Student: A tryptophan lies among the strands and loops of this site on TabA, a toxin-antitoxin biofilm protein from Eubacteriales, and an 84-residue minibinder is modelled against it.

The target sequence is: MIMDKLEHFRYYQRCVPELWDAVRFVERVEKERLPAGRYPVGKGFAFVQEGQTRSFEEADFETHDKYLDVQILLEGSEMWEYADKADLTVKTPYDPDTDIEWLTGQGDRIQMKPGMFYLVYPTDGHKPCCHERIPSSYRKVVVKIKIDKLLHGVNTGRSGMQHRRISW

The starting binder, our initial parent sequence, is: MVSAEEIMREDPGVRRLIEKKLRRNGVGEPRRVEVVVEEDGLVLAVETDDGPREVPVPSSEGNAEDHRAYKRLLAEARRRARRQ

Predicted complex (target, then binder):
């Protein structure tokens, strides 16, 4: 996983060239004050979200196999939890229709501040949008970057049946 | 678009999911809620006293139980959309 200030994105462009599309979308969101909703971004999509966090206890860990998640906090506050999926226990097996697997366990709880992002790969278990005790409000962007094995050369560790040489 | 109220009446788990998403997004008492089926997910089209809003309903950012209700909502919304 990657976590940094969004302004540092150029350090990661060689690994994740599509991160540029996410940064440009965030610039558009802020300049145009785009409302909450769903938007096309590159070969993927994004959500603009506003709301309140939930407790860590109400959340399960999740992983994705078809898309990378880029979580970008614009305003307010949230925490998230990270664990390598190998250290977690599957609760609900991967569903290819929704691109999600649910897992249980414990990880590292991490505080987000406005202007920060994190990026999670298929092996990165995460609980987004949490608080320990007191709910917080947030405005954020979640970008889904489509995984294309021809461009990334990355083996996700899942069965290749869903990720065969896909060019979308 | 598909009426969320009709689906919510028939499926208490879906009702709980939608009410939770609305509440977390600061939508207290909507005048109307419709489900918009998109290729890769759902959006709630919500009519409020301050005008229309959209509330994204990602499959993520929940737990396994909410996700099961999400899948039922998606299937039912797709079924009803095909009849139109």
């Amino acid at each position: 996983m990657i976590m940094d200030k969004l302004e540092h994105f150029r350090y990661y462009q060689r690994c994740v060239p599509e991160l540029w599309d996410a940064v440009r979308f965030v610039e558009r969101v802020e300049k145009e004050r785009l409302p909450a909703g769903r938007y096309p971004v590159g070969k993927g999509f994004a959500f603009v979200q506003e709301g309140q966090t939930r407790s860590f206890e109400e959340a399960d860990f999740e992983t994705h196999d078809k898309y990378l998640d880029v979580q970008i906090l614009l305003e307010g506050s949230e925490m998230w939890e990270y664990a390598d999926k190998a250290d977690l226990t599957v609760k609900t097996p991967y569903d290819p229709d929704t691109d999600i697997e649910w897992l249980t366990g414990q990880g590292d709880r991490i505080q987000m501040k406005p202007g920060m992002f994190y990026l999670v790969y298929p092996t990165d278990g995460h609980k987004p949008c949490c608080h320990e005790r007191i709910p917080s409000s947030y405005r954020k962007v979640v970008v889904k970057i489509k995984i294309d094995k021809l461009l990334h050369g990355v083996n996700t560790g899942r069965s290749g049946m869903q990720h065969r040489r896909i060019s979308w | 678009m598909v009426s969320a109220e009709e689906i919510m009446r028939e499926d208490p788990g879906v009702r709980r999911l939608i009410e939770k998403k609305l509440r977390r997004n600061g939508v207290g008492e909507p005048r109307r809620v419709e489900v918009v089926v998109e290729e890769d997910g759902l959006v709630l089209a919500v009519e409020t006293d301050d005008g229309p809003r959209e509330v994204p309903v990602p499959s993520s950012e929940g737990n396994a139980e909410d996700h099961r209700a999400y899948k039922r909502l998606l299937a039912e919304a797709r079924r009803r959309a095909r009849r139109q």

What does a verdict on an edit rest on?

Tutor: Every structure and every effect on binding here is computed, not measured in an experiment.

Student: What is the expected effect of E54W+A64G+K71Y on binding?

Tutor: It is expected to diminish binding greatly, and no reliable bound arrangement emerges. In the parent, the binder's Glu54 only grazes the target, Ala64 rests against the target's Lys91 and Trp102, and Lys71 forms a salt bridge with the target's Asp95. Glycine may loosen the helix and tyrosine removes the charge, but the effects cannot be separated.

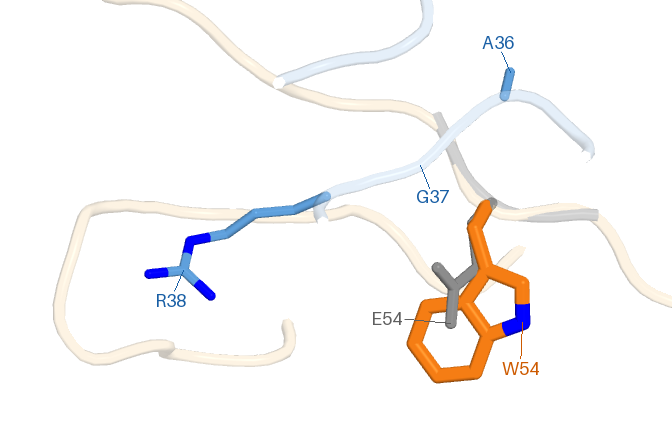
E54W laid onto the parent's pose near the target's Ala36, Gly37 and Arg38, with the old side chain gray, the new one orange and target residues blue. In every panel, a dashed line is a polar contact in that particular model; a bond that most other predictions lack is treated as absent in the text.

Student: Is E61I+G62N+E65L better, worse or the same as the parent sequence?

Tutor: Far worse, by prediction. The binder's Glu61 loses its salt bridge to the target's Lys140 and its backbone hydrogen bonds to the target's Arg54 and Glu62. Asn62 keeps glycine's backbone bond to the target's Asp60, but Leu65 gives up the salt bridge to the target's Lys91. Hydrophobic side chains probably suit this charged patch poorly.

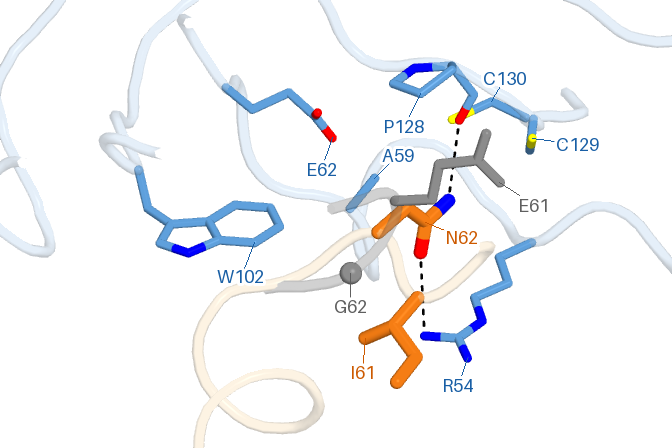
G62N and E61I with the target's Arg54, Glu62, Trp102 and Pro128.

Student: Which way does affinity move with P56L+L73A?

Tutor: Upward in the model, so this becomes the parent sequence. The binder's Pro56 touches the target's Gly37 and Phe47, whereas leucine here reaches only Gly37, and position 73 makes no lasting contact either way. The contacts don't explain the gain, though leucine generally fits a strand better than proline.

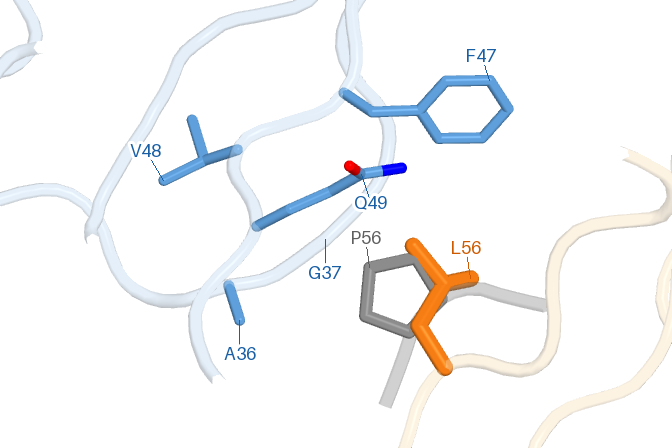
P56L beside the target's Gly37 and Phe47.

Student: Does S59A show enhanced affinity?

Tutor: Yes, predicted affinity is enhanced, and the edit is carried forward. Both side chains lie against the target's Thr98. The serine makes no hydrogen bond to the target in this parent, so alanine may keep the fit while avoiding the cost of burying an unpaired hydroxyl.

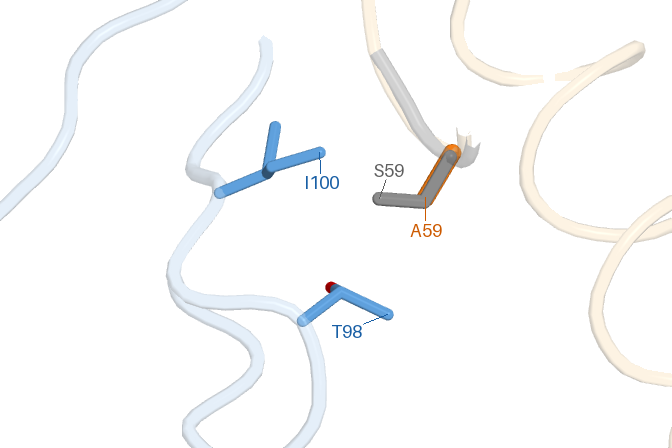
S59A beside the target's Thr98 and Ile100.

Student: Consider L56I. Does it raise, lower or preserve binding?

Tutor: It roughly preserves computed binding, so the parent keeps leucine. Both isomers rest on the target's Gly37, suggesting that this strand position cares little where the side chain branches.

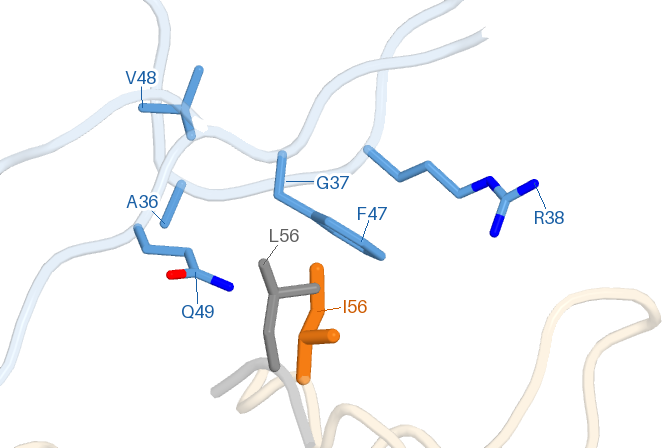
L56I near the target's Gly37 and Phe47.

Student: What should we expect from N25D+N63Q?

Tutor: A large drop in predicted binding, with no dependable placement of the binder. Its Asn25 only brushes the target's Glu50, but Asn63, in a loop, hydrogen-bonds to the backbone of the target's Glu58 and rests against Asp60. Aspartate could be repelled by Glu50, or glutamine could overshoot that backbone; either might be responsible.

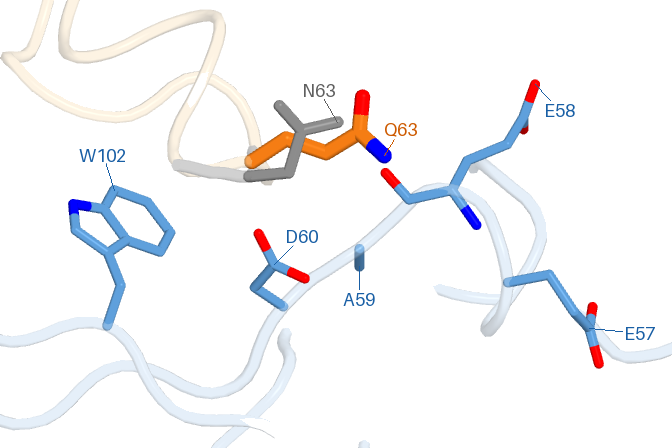
N63Q near the target's Glu58, Ala59 and Asp60.

Student: How does A64Y compare with the parent sequence?

Tutor: It is predicted to be worse. At this position in the binder's third helix, tyrosine keeps alanine's backbone bond to the target's Asp60 and its contacts with Lys91 and Trp102, and also reaches the target's Thr92. Elsewhere, the binder's Arg24 loses a salt bridge to the target's Glu58. Despite the added contact, the ring may be too bulky to seat well.

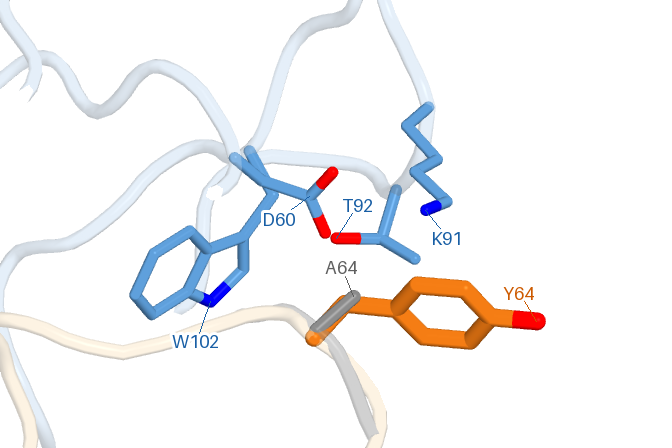
A64Y among the target's Asp60, Lys91, Thr92 and Trp102.

Student: In which direction does N63A take affinity?

Tutor: Sharply downward in the prediction. Alanine cannot make the side-chain hydrogen bond to the backbone of the target's Glu58, and it only skims Asp60. This edit stands alone, so the binder's Asn63 clearly matters to the model. Its short amide probably pins the loop in place, which would also fit the glutamine variant's result.

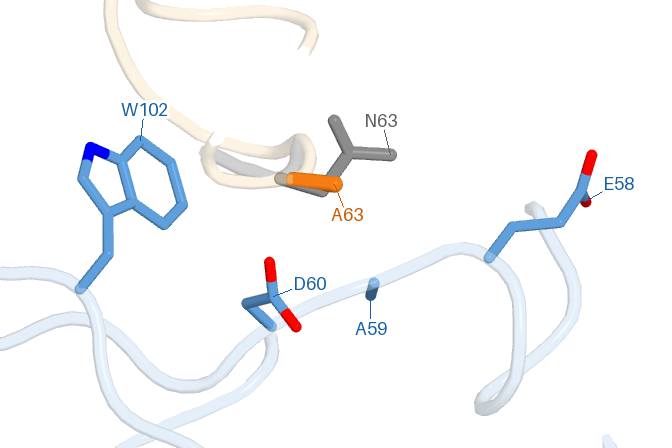
N63A near the target's Glu58, Asp60 and Trp102.

Student: Is affinity enhanced by E61Q+D66E+A69L?

Tutor: No, modelled affinity is comparable, and the parent stays. The binder's Gln61 keeps the backbone bonds to the target's Arg54 and Glu62 and the contact with Pro128. It trades the salt bridge with the target's Lys140 for a hydrogen bond to Gln49. Binder positions 66 and 69 make no lasting contact. Shape and polarity at 61 may therefore matter more than charge.

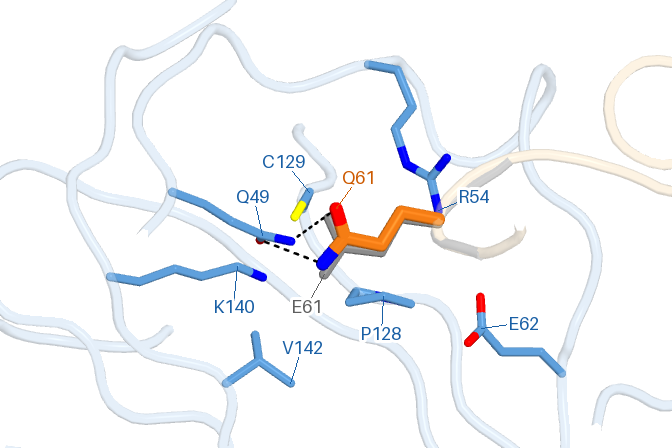
E61Q among the target's Gln49, Arg54, Glu62, Pro128 and Lys140.

Student: Take A59L+K71E. Is binding raised, lowered or preserved?

Tutor: Lowered, as computed. The binder's Leu59 reaches the target's Ile100 as well as Thr98, but Glu71 replaces a salt bridge to the target's Asp95 with two neighbouring negative charges. The binder's His67 also loses its hydrogen bond to Thr98. Repulsion is a plausible cause, though crowding by leucine could contribute.

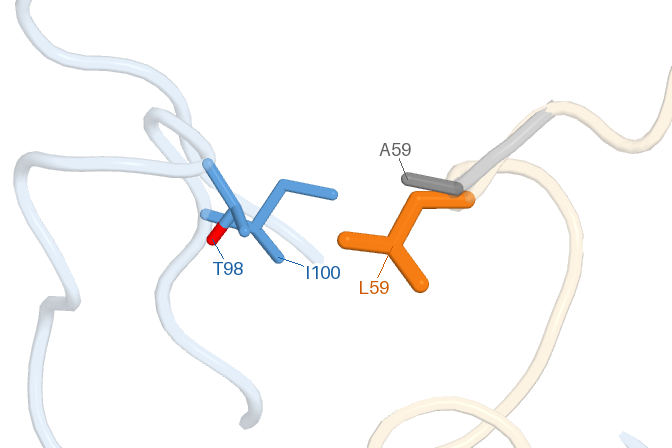
A59L beside the target's Thr98 and Ile100.

Student: What effect is expected from G41A+V57L+R68E?

Tutor: It is expected to enhance binding, and all three edits enter the parent sequence. The binder's Gly41 has no lasting contact, whereas alanine sets a methyl group against the target's Phe47. Nearby, the binder's Glu39 gains a backbone bond to the target's Arg38. Position 57 stays off the target, and 68 loses only a faint touch on the target's Thr92. The new methyl is an attractive explanation, but it is not isolated.

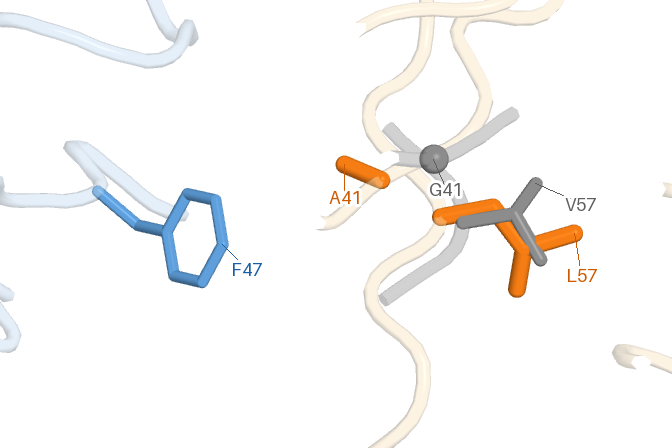
G41A and V57L with the target's Phe47.

Student: Is E39W+E61R better, worse or the same?

Tutor: Far worse in the model. Trp39 retains only a glancing contact with the target's Arg38, where glutamate makes a salt bridge and a backbone bond. Arg61 leaves glutamate's polar partners, lying instead against the target's Ile100 and Trp102 and near the like charge of Lys144. Both edits remove an acid from beside a basic target residue, which probably costs dearly given what replaces it.

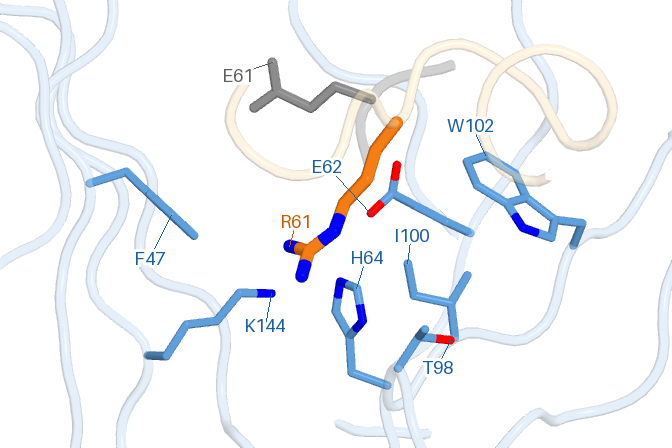
E61R with the target's Glu62, Ile100, Trp102 and Lys144.

Student: Where does affinity go with A41L+A59S+H67W?

Tutor: Steeply downward by prediction, and the binder shifts. Its Leu41 meets the target's Arg38 instead of Phe47, and Ser59 leaves the target's Thr98. Trp67 still touches the target's Thr98, Ile100 and Trp102, but lacks histidine's hydrogen bonds to Thr98 and Trp102. The larger ring may not fit, although serine at 59 is already known to be less favored.

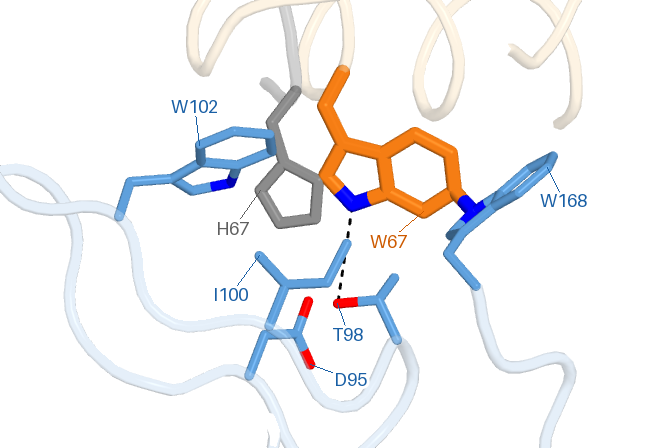
H67W with the target's Asp95, Thr98, Ile100, Trp102 and Trp168.

Student: Does D40Y+G62I+H67W enhance affinity?

Tutor: No, computed affinity is greatly diminished, again with a shifted binder. Its Tyr40 gives up aspartate's salt bridge to the target's Arg38 and finds new partners, including the target's Phe47 and Asp99. Ile62 loses glycine's backbone bond to the target's Asp60, and Trp67 again lacks histidine's hydrogen bonds. The new contacts apparently cannot repay the loss of the original fit.

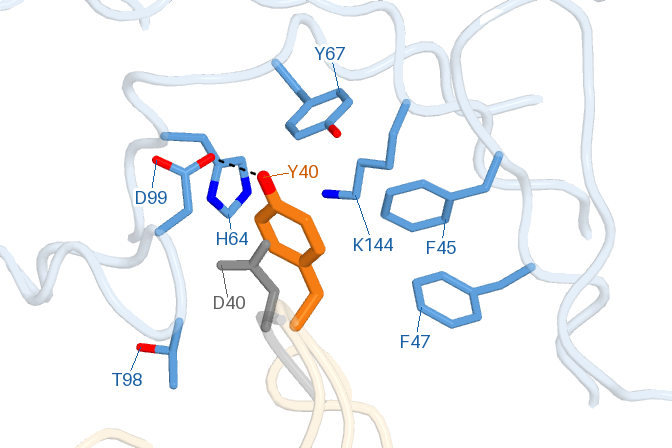
D40Y, with the old binder laid onto the new pose, near the target's Phe45, Phe47, Thr98 and Asp99.

Student: Consider N25Y+A64Y+E65Y. What happens to binding?

Tutor: Predicted binding falls a long way, and no trustworthy complex forms. The binder's Asn25 is peripheral, but Ala64 and Glu65 both meet the target's Lys91, the latter through a salt bridge. Tyrosine at 64 is unfavorable alone, and an adjacent ring may add to the crowding while removing that charge pair.

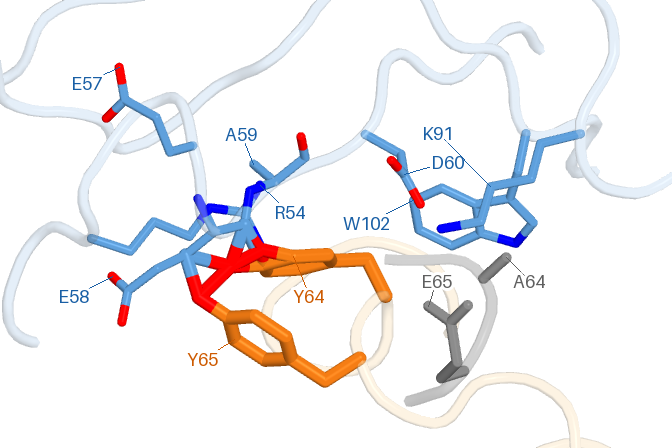
A64Y and E65Y near the target's Asp60, Lys91 and Trp102.

Student: What is the expected effect of A41L+E65P?

Tutor: It is expected to diminish binding. The binder's Leu41 keeps the contact with the target's Phe47 and adds Arg38, but Glu39 loses its backbone bond to that arginine. Pro65 removes both the salt bridge to the target's Lys91 and the like-charge approach to Asp60, and it may disturb the helix. Neither edit can be singled out.

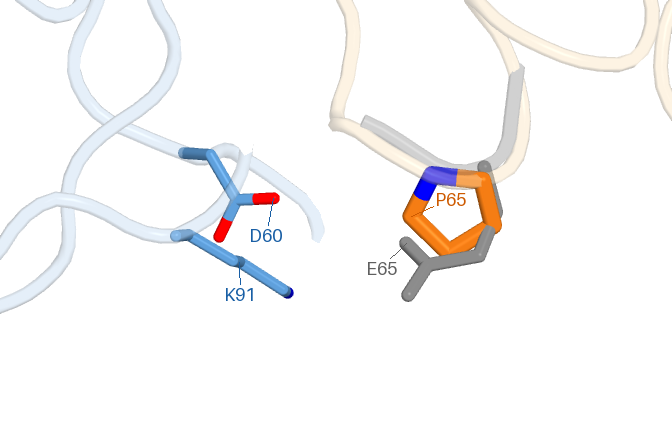
E65P near the target's Asp60 and Lys91.

Student: How does L56S+A64S fare against the parent sequence?

Tutor: It is modelled as far worse. Ser56 loses leucine's contacts in this parent with the target's Gly37 and Phe47, and the binder's Ala41 and Pro58 also come away from Phe47. Ser64 keeps most of alanine's contacts and hydrogen-bonds to the target's Thr92. Losing the hydrophobic cover over Phe47 seems the likelier cause.

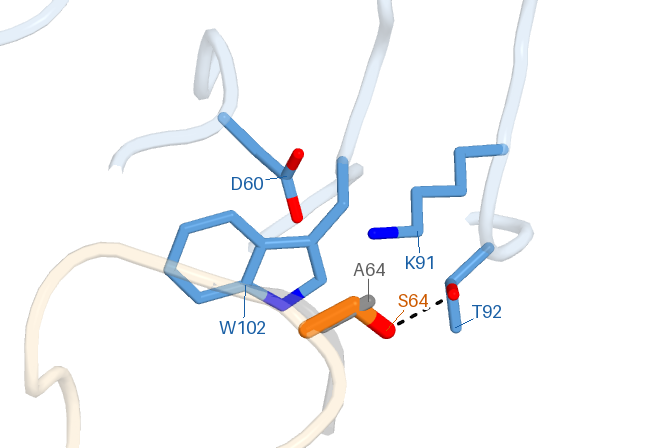
A64S among the target's Asp60, Lys91, Thr92 and Trp102.

Student: Which way does affinity move with E39L+H67R?

Tutor: Far downward in the prediction, with the binder in a different pose. Its Leu39 leaves the target's Arg38 for Phe45 and Tyr67. Arg67 pairs with the target's Asp60 and still touches Trp102, but abandons Asp95, Thr98 and Ile100. The original residues probably help fix the binder's orientation, though their separate shares are unknown.

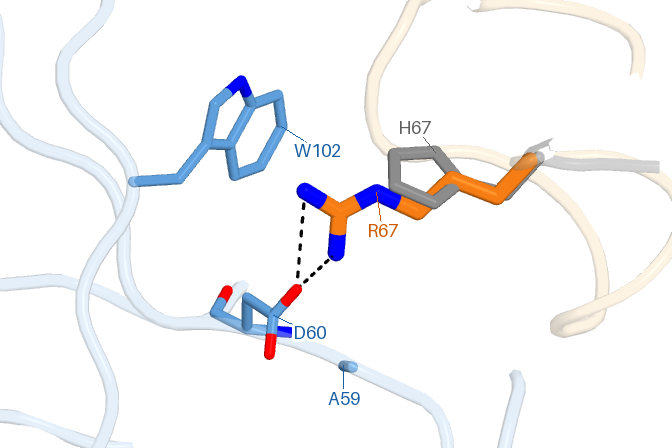
H67R, with the old binder laid onto the new pose, near the target's Ala59, Asp60 and Trp102.

Student: Which design comes out best overall?

Tutor: The one carrying G41A+P56L+V57L+S59A+R68E+L73A. Its interface is modelled with confidence, and its predicted binding is far better than the starting binder's.

Its sequence is: MVSAEEIMREDPGVRRLIEKKLRRNGVGEPRRVEVVVEEDALVLAVETDDGPREVLLPASEGNAEDHEAYKRALAEARRRARRQ

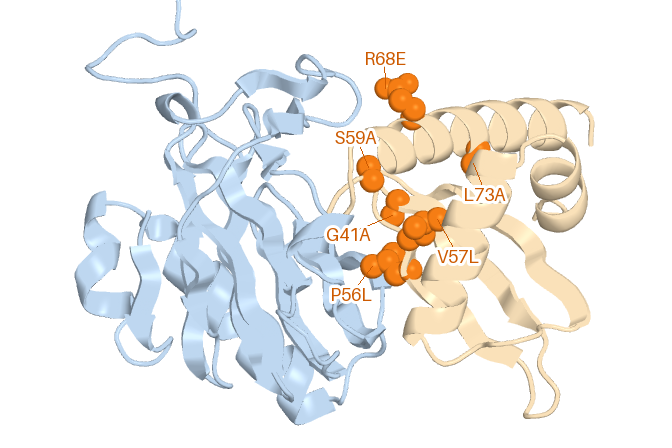
The final complex, with the target pale blue, the binder pale orange and side chains that differ from the start as orange spheres.

Student: What does this target want from a binder?

Tutor: The predictions favor a polar loop flanked by compact contacts. In that loop, the binder's Asn63 has the clearest support, bonding to the backbone of the target's Glu58. Position 61 suits glutamate or apparently glutamine, and Gly62 bonds through its backbone to the target's Asp60.

Alanine is favored at binder position 59, against the target's Thr98, and at 64, against Trp102. His67 offers both a ring and hydrogen bonds to those same target residues. The target's Phe47 seems to want modest hydrophobic cover from the binder's Ala41, Pro58 and leucine at 56, where isoleucine also appears acceptable.

Around these, the favored design pairs binder Glu39 and Asp40 with the target's Arg38, binder Glu65 with Lys91, binder Lys71 with Asp95, and binder Arg24 with Glu58.

The predictions argue against removing the amide at binder position 63 or putting tyrosine at 64. With less certainty, because those edits come in groups, they also disfavor serine at 56, tryptophan or arginine at 67, hydrophobic replacements for the acids, and reversed charges at 61 or 71.